Target, a muconolactone isomerase domain-containing protein from a Planctomycetota bacterium: MLFLLEVEVEHPPSGSMVKFLERVVQEWDAFQRLQDRGKILAGGKLSGRRGAAAILQVRGPEDADLLVASLPLFPHFTRISLTPLVDAEEARGNARRLLAVARRMQPDAPSESPSSQERG

Starting binder, a nanobody of 125 residues: QVQLVESGGGVVQPGRSLRLSCAASGSISSIALMGWYRQAPGKQRELVASIGVKGGITNYADSVKGRFTISRDNSKNTMYLQMNSLKPEDTAVYYCYAITRRVDDDGYISKTLYWGQGTQVTVSS

The predicted pose of the binder on its target:
């Protein structure tokens, strides 16, 4: 299943900037590994904001939650959004079916002729 | 709003066991995932274990696999962490967490992260 992941990260707490940046490096290392394994199809850091976005390829909603909870920066996330996606080919197929239904539901529509039975 | 209350921490000798509990209250029907993080002195908070509420899928940190077991009692809205063969390296404050699911006005599914106050586990002779 495809998910749009969006996260926001809190401002780093006071204390060791080095330790915080080590965690950020660990996060991007984890991101790269997930990308190499096909679990992240695309993504990156939000330009000008503290956060990231990614397209996840996982088995389902629970797998998406487990993946996010395993990320090194998870304790620092202030917002997590996971939006399930229908891929573009499936969305196109659904739109074609809806169009076909709408055409049959038209008032005064004639009986289907051979040329009108072409379906997308 | 979700509230999480941990219990079961304490001081034990190496090789002994403890069982942590995390009771959830409030808007508990929205909880999608629960788990444990821990923070040892001078270290960053790290994942211990997670469990999915609906499917019961679990995930464990490598350092605890085979020794710790996460479970959940749906009837009591309580999550447990059974910690066996405890080592001094397991000494930490253990935090229960939960992720809830919310659908906004545009249909986006948002997750909100909740933390408990933490319970101390100390493993020493």
């Amino acid at each position: 299943m495809l998910f749009l992941l969006e996260v926001e990260v809190e401002h780093p707490p006071s204390g060791s900037m080095v330790k915080f940046l080590e965690r950020v490096v660990q996060e991007w290392d984890a991101f790269q590994r997930l990308q190499d394994r096909g679990k992240i199809l695309a993504g990156g850091k939000l330009s000008g904001r503290r956060g990231a976005a990614a397209i996840l390829q996982v088995r389902g909603p629970e797998d998406a939650d487990l993946l996010v909870a395993s990320l090194p920066l998870f304790p620092h996330f202030t917002r997590i959004s996971l939006t399930p996606l229908v891929d573009a080919e499936e969305a196109r197929g659904n739109a074609r079916r809806l169009l076909a239904v709408a055409r049959r539901m038209q008032p005064d529509a004639p009986s289907e002729s051979p040329s009108s039975q072409e379906r997308g | 709003q979700v509230q999480l209350v941990e219990s079961g921490g304490g001081v034990v000798q190496p090789g002994r066991s403890l069982r942590l509990s995390c009771a959830a209250s409030g808007s508990i029907s929205s909880i999608a995932l629960m788990g444990w993080y821990r923070q040892a002195p001078g270290k960053q908070r790290e994942l211990v274990a997670s469990i999915g509420v609906k499917g019961g899928i679990t995930n464990y940190a490598d350092s605890v696999k085979g020794r710790f077991t996460i479970s959940r009692d749906n009837s009591k809205n309580t999550m447990y962490l059974q910690m066996n063969s405890l080592k001094p390296e397991d000494t930490a404050v253990y935090y229960c967490y939960a992720i809830t699911r919310r659908v906004d006005d545009d249909g986006y599914i948002s997750k909100t992260l909740y933390w408990g106050q933490g319970t101390q586990v100390t493993v020493s002779s």

The site combined helices with the edge of a strand. On the target, Glu62 and Asp65 formed an acidic patch beside Leu66, Ala69 and Ser70, while Phe74 and Pro75 offered a hydrophobic surface and Ile80 to Pro84 supplied the strand. The nanobody met Glu62 with CDR2, Asp65 and Leu66 with CDR1, and Phe74 and the strand with CDR3. Its framework reached as far as target Lys19 and Arg23.

Both chains are numbered sequentially, without an antibody numbering scheme. All structures and outcomes here were predicted by a model, and experiments might show otherwise. Each round applied an edit to the incumbent, the best design up to that point.

## Round 1: L113R

The CDR3 edit L113R ranked far worse than the starting design and was dropped. Binder Leu113 had rested against the ring of target Phe74. With arginine there, the complex could not be modelled reliably, so the new contacts were unknown. A likely cost was stripping water from a charged group to set it against a nonpolar surface.

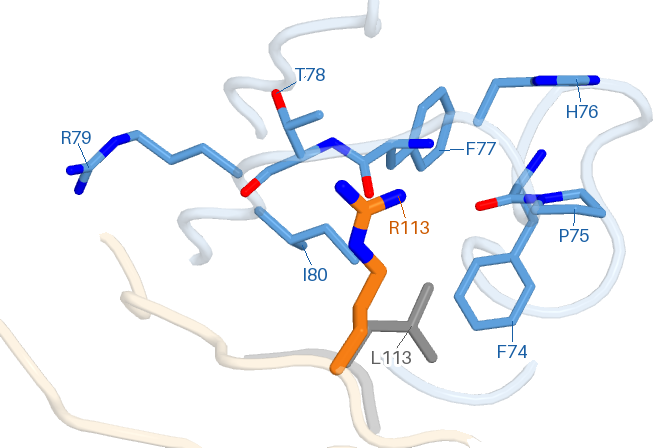
L113R laid onto the earlier design's pose, with the old side chain gray, the new one orange, and target residues, including Phe74, Pro75 and Ile80, blue. Only one of the repeated predictions is pictured each time, with dashes for its possible hydrogen bonds; a bond that most other predictions lack is treated as absent in the text.

## Round 2: Y97M

Y97M, also in CDR3, left predicted affinity about the same, and the starting design remained the incumbent. Binder Tyr97 had touched target Ala69 and Phe74, whereas methionine met only Phe74. Binder Tyr37 also lost contact with target Pro75. A flexible nonpolar chain appeared to be an adequate substitute for the aromatic ring.

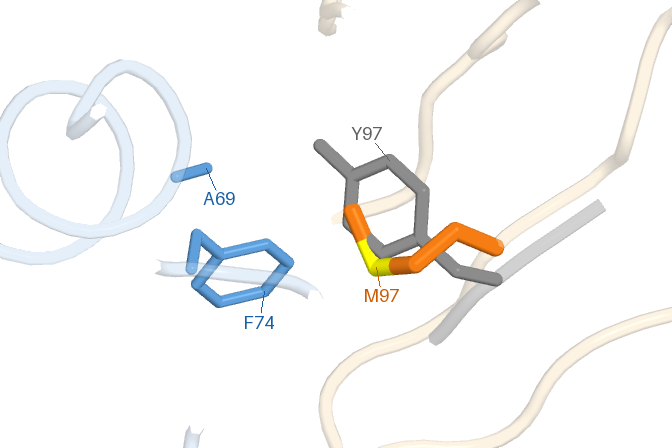
Y97M beside target Ala69 and Phe74.

## Round 3: K111A

K111A in CDR3 was expected to hurt binding and was not kept. Binder Lys111 had formed a salt bridge with target Asp65, lain against target Ile80 and Leu82, and shared a backbone hydrogen bond with Ile80. Alanine preserved both interactions with Ile80 but reached neither Asp65 nor Leu82. The long side chain thus seemed to add something beyond backbone pairing, although this edit could not separate its charge from its packing.

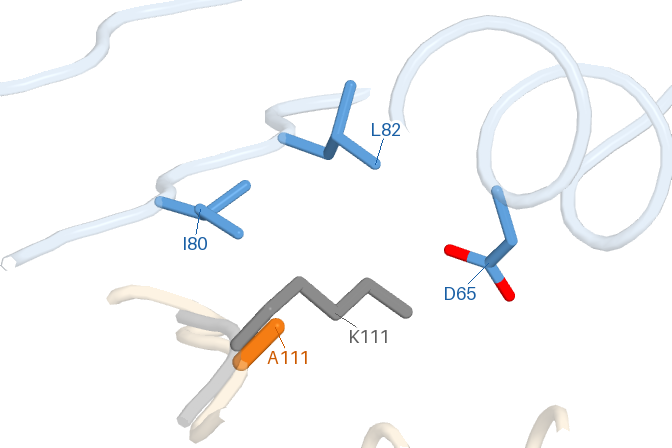
K111A with target Asp65, Ile80 and Leu82.

## Round 4: I99L

With I99L in CDR3, predicted affinity was higher, and the variant became the incumbent. Binder Ile99 had contacted only target Phe74. Leucine kept that contact and also pressed against target Asp65, while binder Trp115 lost its own contact with Phe74. Leucine has the same atoms as isoleucine but branches one carbon farther from the backbone, so the gain probably came from a better match of shape.

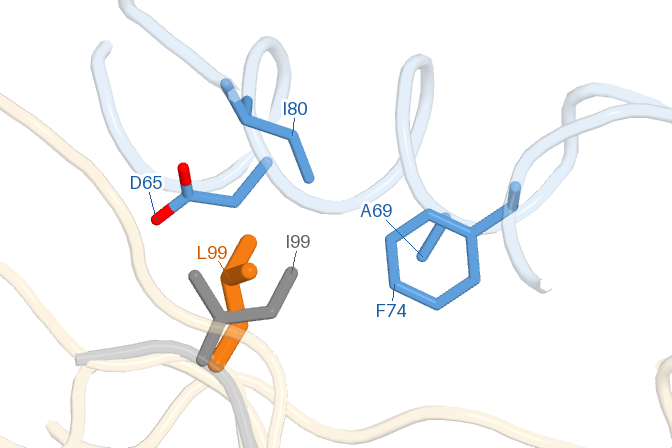
I99L among target Asp65, Ala69, Phe74 and Ile80.

## Round 5: I51G

I51G in CDR2 ranked far worse than the new incumbent and was discarded. Binder Ile51 had only grazed target Leu66, as did the glycine. The losses lay farther along the loop, where binder Lys54, Gly55 and Gly56 all gave up their backbone hydrogen bonds to target Glu62. A new contact between binder Arg45 and target Pro75 did not compensate. This isoleucine usually faces the nanobody's own core, and removing it probably deprived the loop of support.

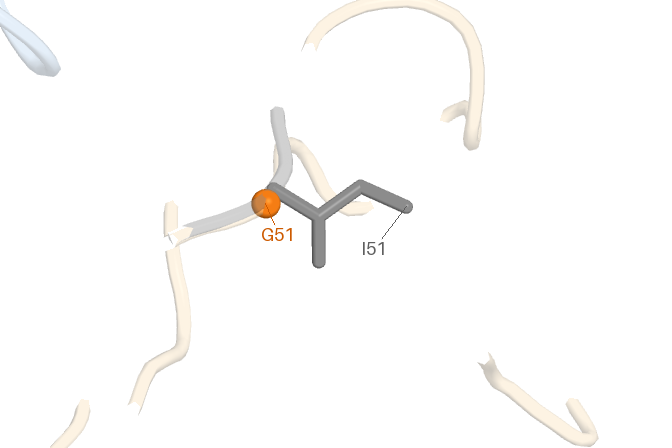
I51G in the binder, with no target residue near enough to be drawn.

## Round 6: G56L

Predicted affinity was far lower with the CDR2 edit G56L, so the incumbent stood. Binder Gly56 had hydrogen-bonded through its backbone to target Glu62. Leucine made no lasting contact with the target, and its neighbours Gly55 and Ile57 lost their bonds to that glutamate too. Successive backbone NH groups can cradle a carboxylate, but often only by adopting angles that suit glycine. Leucine plausibly distorted such a turn.

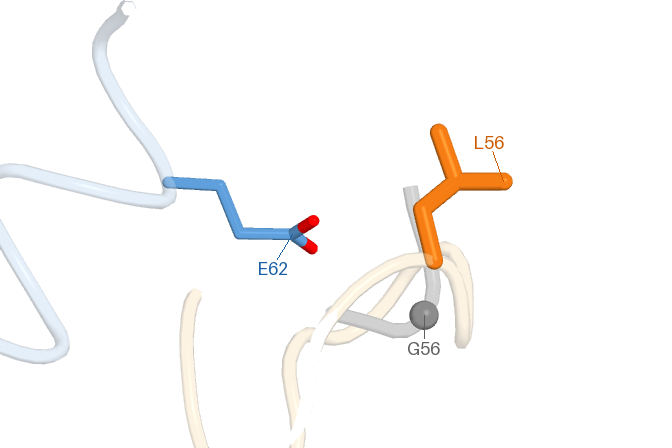
G56L near target Glu62.

## Round 7: L33F

L33F in CDR1 was expected to hurt binding severely and was set aside. Binder Leu33 had fitted against Asp65 and Leu66 on the target helix, and the phenylalanine variant yielded no dependable binding arrangement. Since both side chains are hydrophobic, the larger, rigid ring may simply have lacked room.

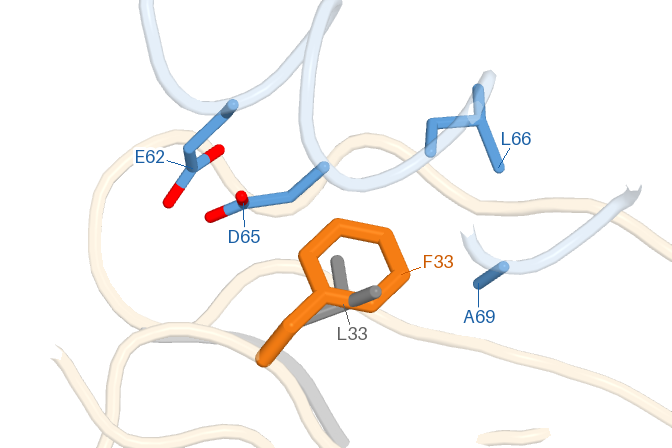
L33F with target Glu62, Asp65, Leu66 and Ala69.

## Round 8: G52L

The variant carrying G52L in CDR2 ranked far worse, leaving the incumbent in place. Binder Gly52 had made only marginal contact with target Glu62, and with leucine the nanobody's placement became uncertain. Crowding beside the loop that held Glu62 was a possible cause, though there were no reliable contacts to confirm it.

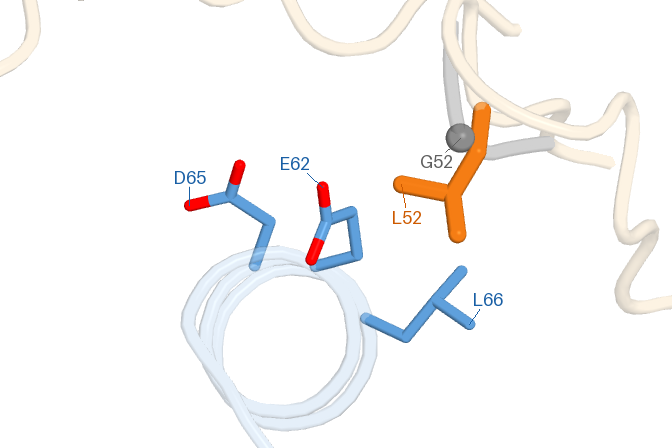
G52L near target Glu62, Asp65 and Leu66.

## Round 9: L113N

L113N in CDR3 gave much lower predicted affinity and was rejected. Like the leucine before it, binder Asn113 lay against target Phe74, and it added a hydrogen bond to that residue's backbone. Binder Arg45 and Trp115 also gained contacts, with target Pro75 and Phe74 respectively. These additions did not explain the result. Taken with L113R, it suggested that burying a polar group here cost more than a hydrogen bond could repay.

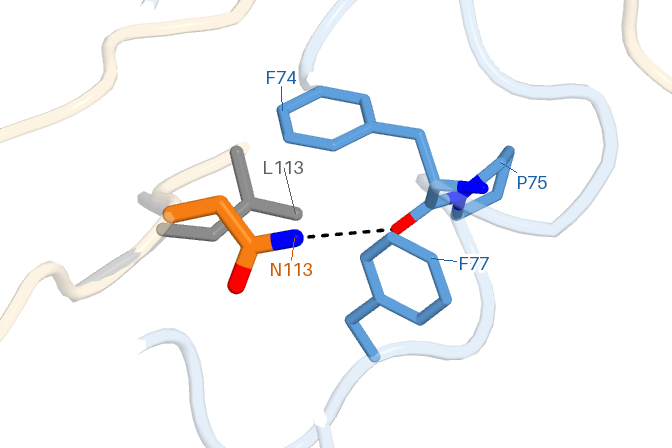
L113N beside target Phe74, Pro75 and Phe77.

## Round 10: L113I

L113I ranked better and joined I99L in the incumbent. Where binder Leu113 had met only target Phe74, isoleucine touched both Phe74 and Ile80. Elsewhere, binder Gln44 lost its hydrogen bond to target Arg23. Unlike arginine and asparagine, isoleucine kept this CDR3 position nonpolar, and its different branching apparently let it span two hydrophobic residues of the target.

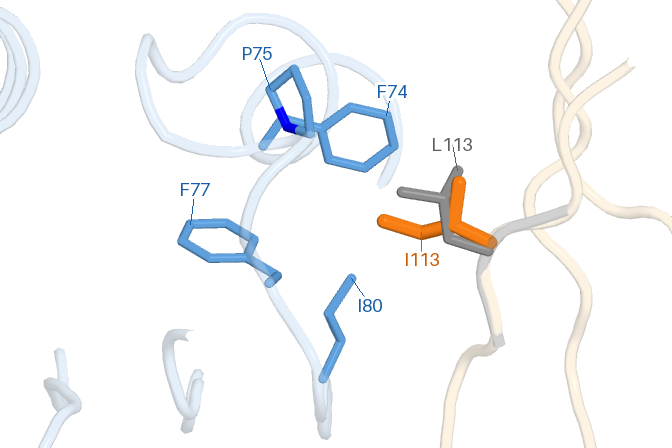
L113I with target Phe74, Pro75, Phe77 and Ile80.

## Round 11: G52L

G52L, now applied to the I99L/L113I incumbent, again ranked far worse and was dropped. This time the contacts could be read. Glycine had scarcely reached target Glu62, whereas leucine pressed on both Glu62 and Leu66. Binder Lys54 exchanged its backbone hydrogen bond to Glu62 for a salt bridge, binder Leu33 parted from target Leu66, and binder Gln44 stopped packing against target Lys19. The added bulk seemed to win its contacts by displacing better ones.

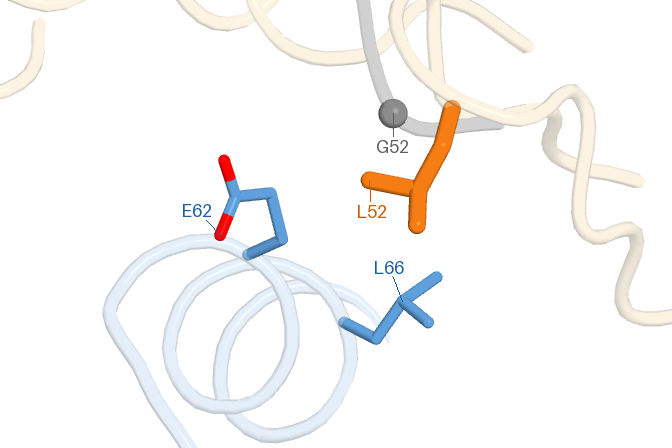
G52L alongside target Glu62 and Leu66.

## Round 12: L99R

L99R in CDR3 was expected to hurt binding greatly, so leucine stayed. Binder Leu99 had touched target Asp65 and Phe74, and no trustworthy complex emerged for the arginine variant. Although arginine can pair with aspartate, it was probably too long and polar for a space bordered by Phe74.

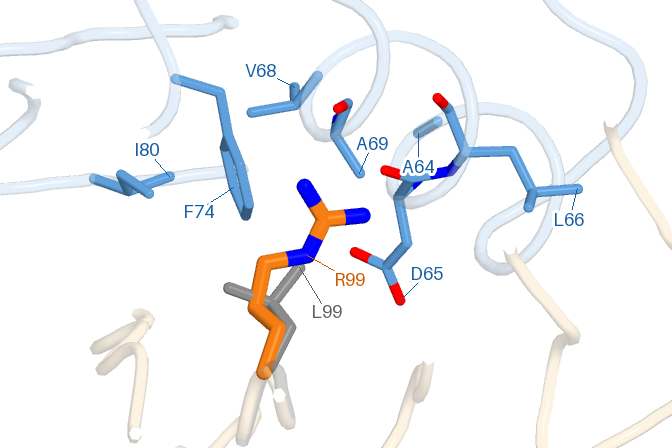
L99R laid onto the earlier design's pose, among target residues including Asp65, Ala69, Phe74 and Ile80.

## Round 13: S50M

Predicted affinity was lower with S50M in CDR2, and the edit was not retained. Binder Ser50 had only brushed target Leu66 and Ala69. Methionine settled against both, and against target Ser70. Hydrogen bonds also appeared from binder Gln44 to target Arg23 and from the backbone of binder Val53 to target Glu62.

In exchange, binder Tyr37 lost its hydrogen bond to the backbone of target Ala69, binder Tyr97 lost contact with the same alanine, and binder Leu47 came away from target Ser70. Filling the apparent gap seemed to lift neighbouring side chains off the helix.

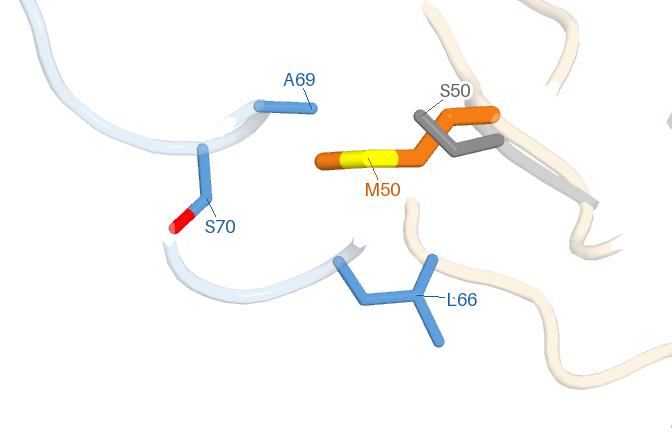
S50M facing target Leu66, Ala69 and Ser70.

## Round 14: Y97M

On the I99L/L113I background, Y97M ranked better and was carried into the incumbent. As in round 2, methionine kept the tyrosine's contact with target Phe74 and gave up the one with Ala69. Binder Gln44 also ceased to pack against target Lys19, so the contacts offered no explanation for the gain. Two other side chains around Phe74 had changed since the earlier attempt, and flexible methionine may have suited the reshaped cluster better.

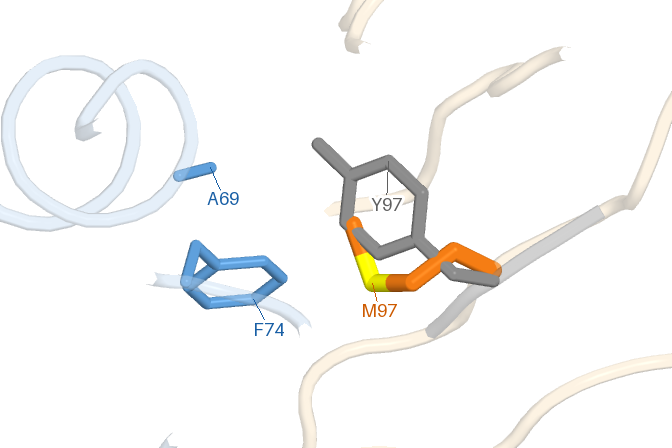
Y97M with target Ala69 and Phe74.

## Round 15: I57Y

I57Y in CDR2 ranked about level with the incumbent, which was retained. Tyrosine preserved binder Ile57's backbone hydrogen bond and packing with target Glu62, but not its contact with target Leu66. Binder Arg45 meanwhile gained a contact with target Pro75. The position appeared to tolerate a different side chain while its hold on Glu62 survived.

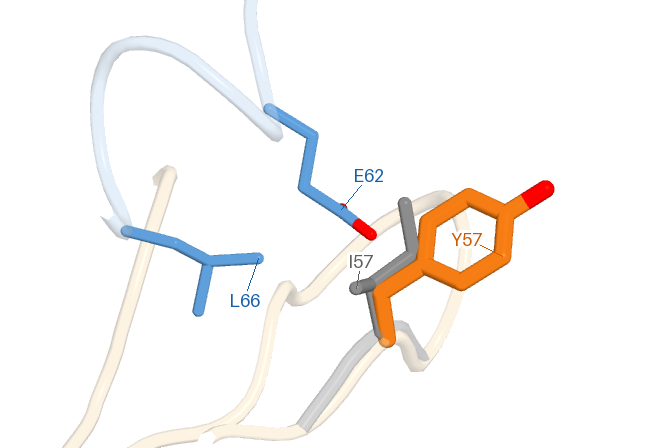
I57Y beside target Glu62 and Leu66.

## Round 16: G55I

G55I in CDR2 was expected neither to help nor to hurt appreciably, and it was not adopted. Isoleucine kept the backbone hydrogen bond from binder Gly55 to target Glu62 and added packing against that residue. The loop could evidently accommodate a side chain here, but the extra contact brought no clear predicted benefit.

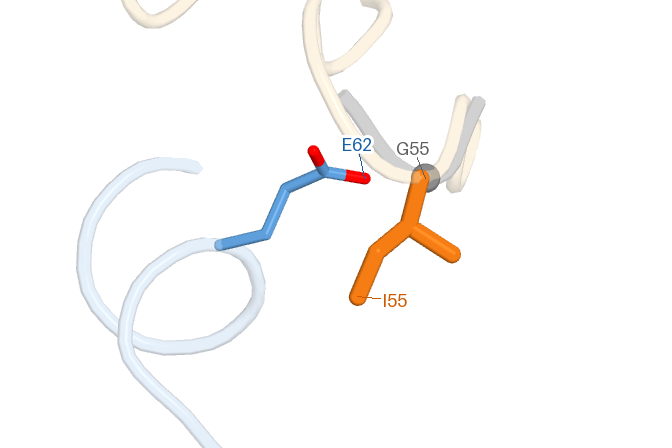
G55I next to target Glu62.

## Round 17: G55N

G55N gave lower predicted affinity, and the incumbent kept its glycine. Asparagine touched target Glu62 but lacked the backbone hydrogen bond that glycine had made. Binder Gly56 and Ile57 lost theirs as well, and Ile57 no longer packed against the glutamate. Because isoleucine had been tolerated, size alone was an unlikely cause. The polar amide may have favored another loop conformation.

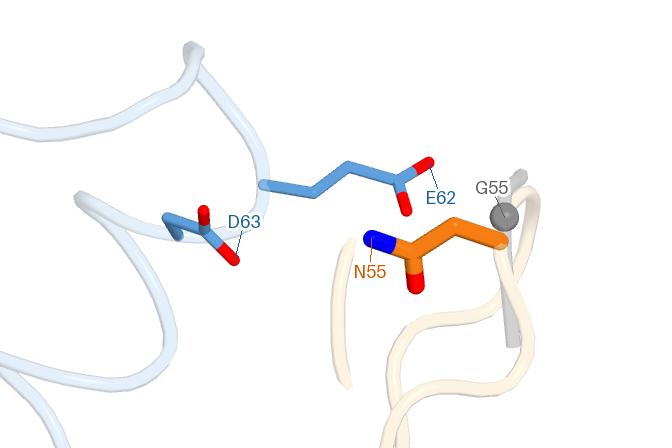
G55N near target Glu62 and Asp63.

## The final design and the target's preferences

The best design carried Y97M/I99L/L113I. It ranked far better than the start, and its interface was predicted with confidence.

Final sequence: QVQLVESGGGVVQPGRSLRLSCAASGSISSIALMGWYRQAPGKQRELVASIGVKGGITNYADSVKGRFTISRDNSKNTMYLQMNSLKPEDTAVYYCMALTRRVDDDGYISKTIYWGQGTQVTVSS

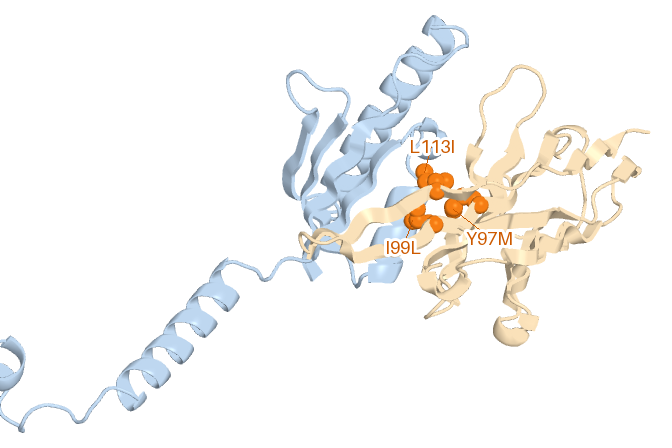
The whole final complex, with the target pale blue, the binder pale orange, and the side chains changed by Y97M/I99L/L113I as orange spheres.

The predictions favored a closely fitted nonpolar cluster around target Phe74, made of binder Leu99, Ile113 and Met97, with the methionine helping only once the other two were present. Arginine at position 99 or 113 and asparagine at 113 were strongly disfavored. Nearby, binder Ile109 and Lys111 paired their backbones with the target strand, and lysine, able to reach target Asp65, was preferred to alanine at 111.

At target Glu62, the predictions favored an intact run of backbone hydrogen bonds from binder residues 54 to 57. That meant keeping Ile51, Gly52 and Gly56 in the binder. Position 55 accepted glycine or isoleucine but fared worse with asparagine, while 57 accepted isoleucine or tyrosine.

Along the target helix from Asp65 to Ser70, the modelled preference was for modest side chains, binder Leu33 and Ser50, with framework Tyr37 and Leu47 left in contact. Added bulk at binder positions 33, 50 and 52 was predicted to hurt, even where it created new contacts.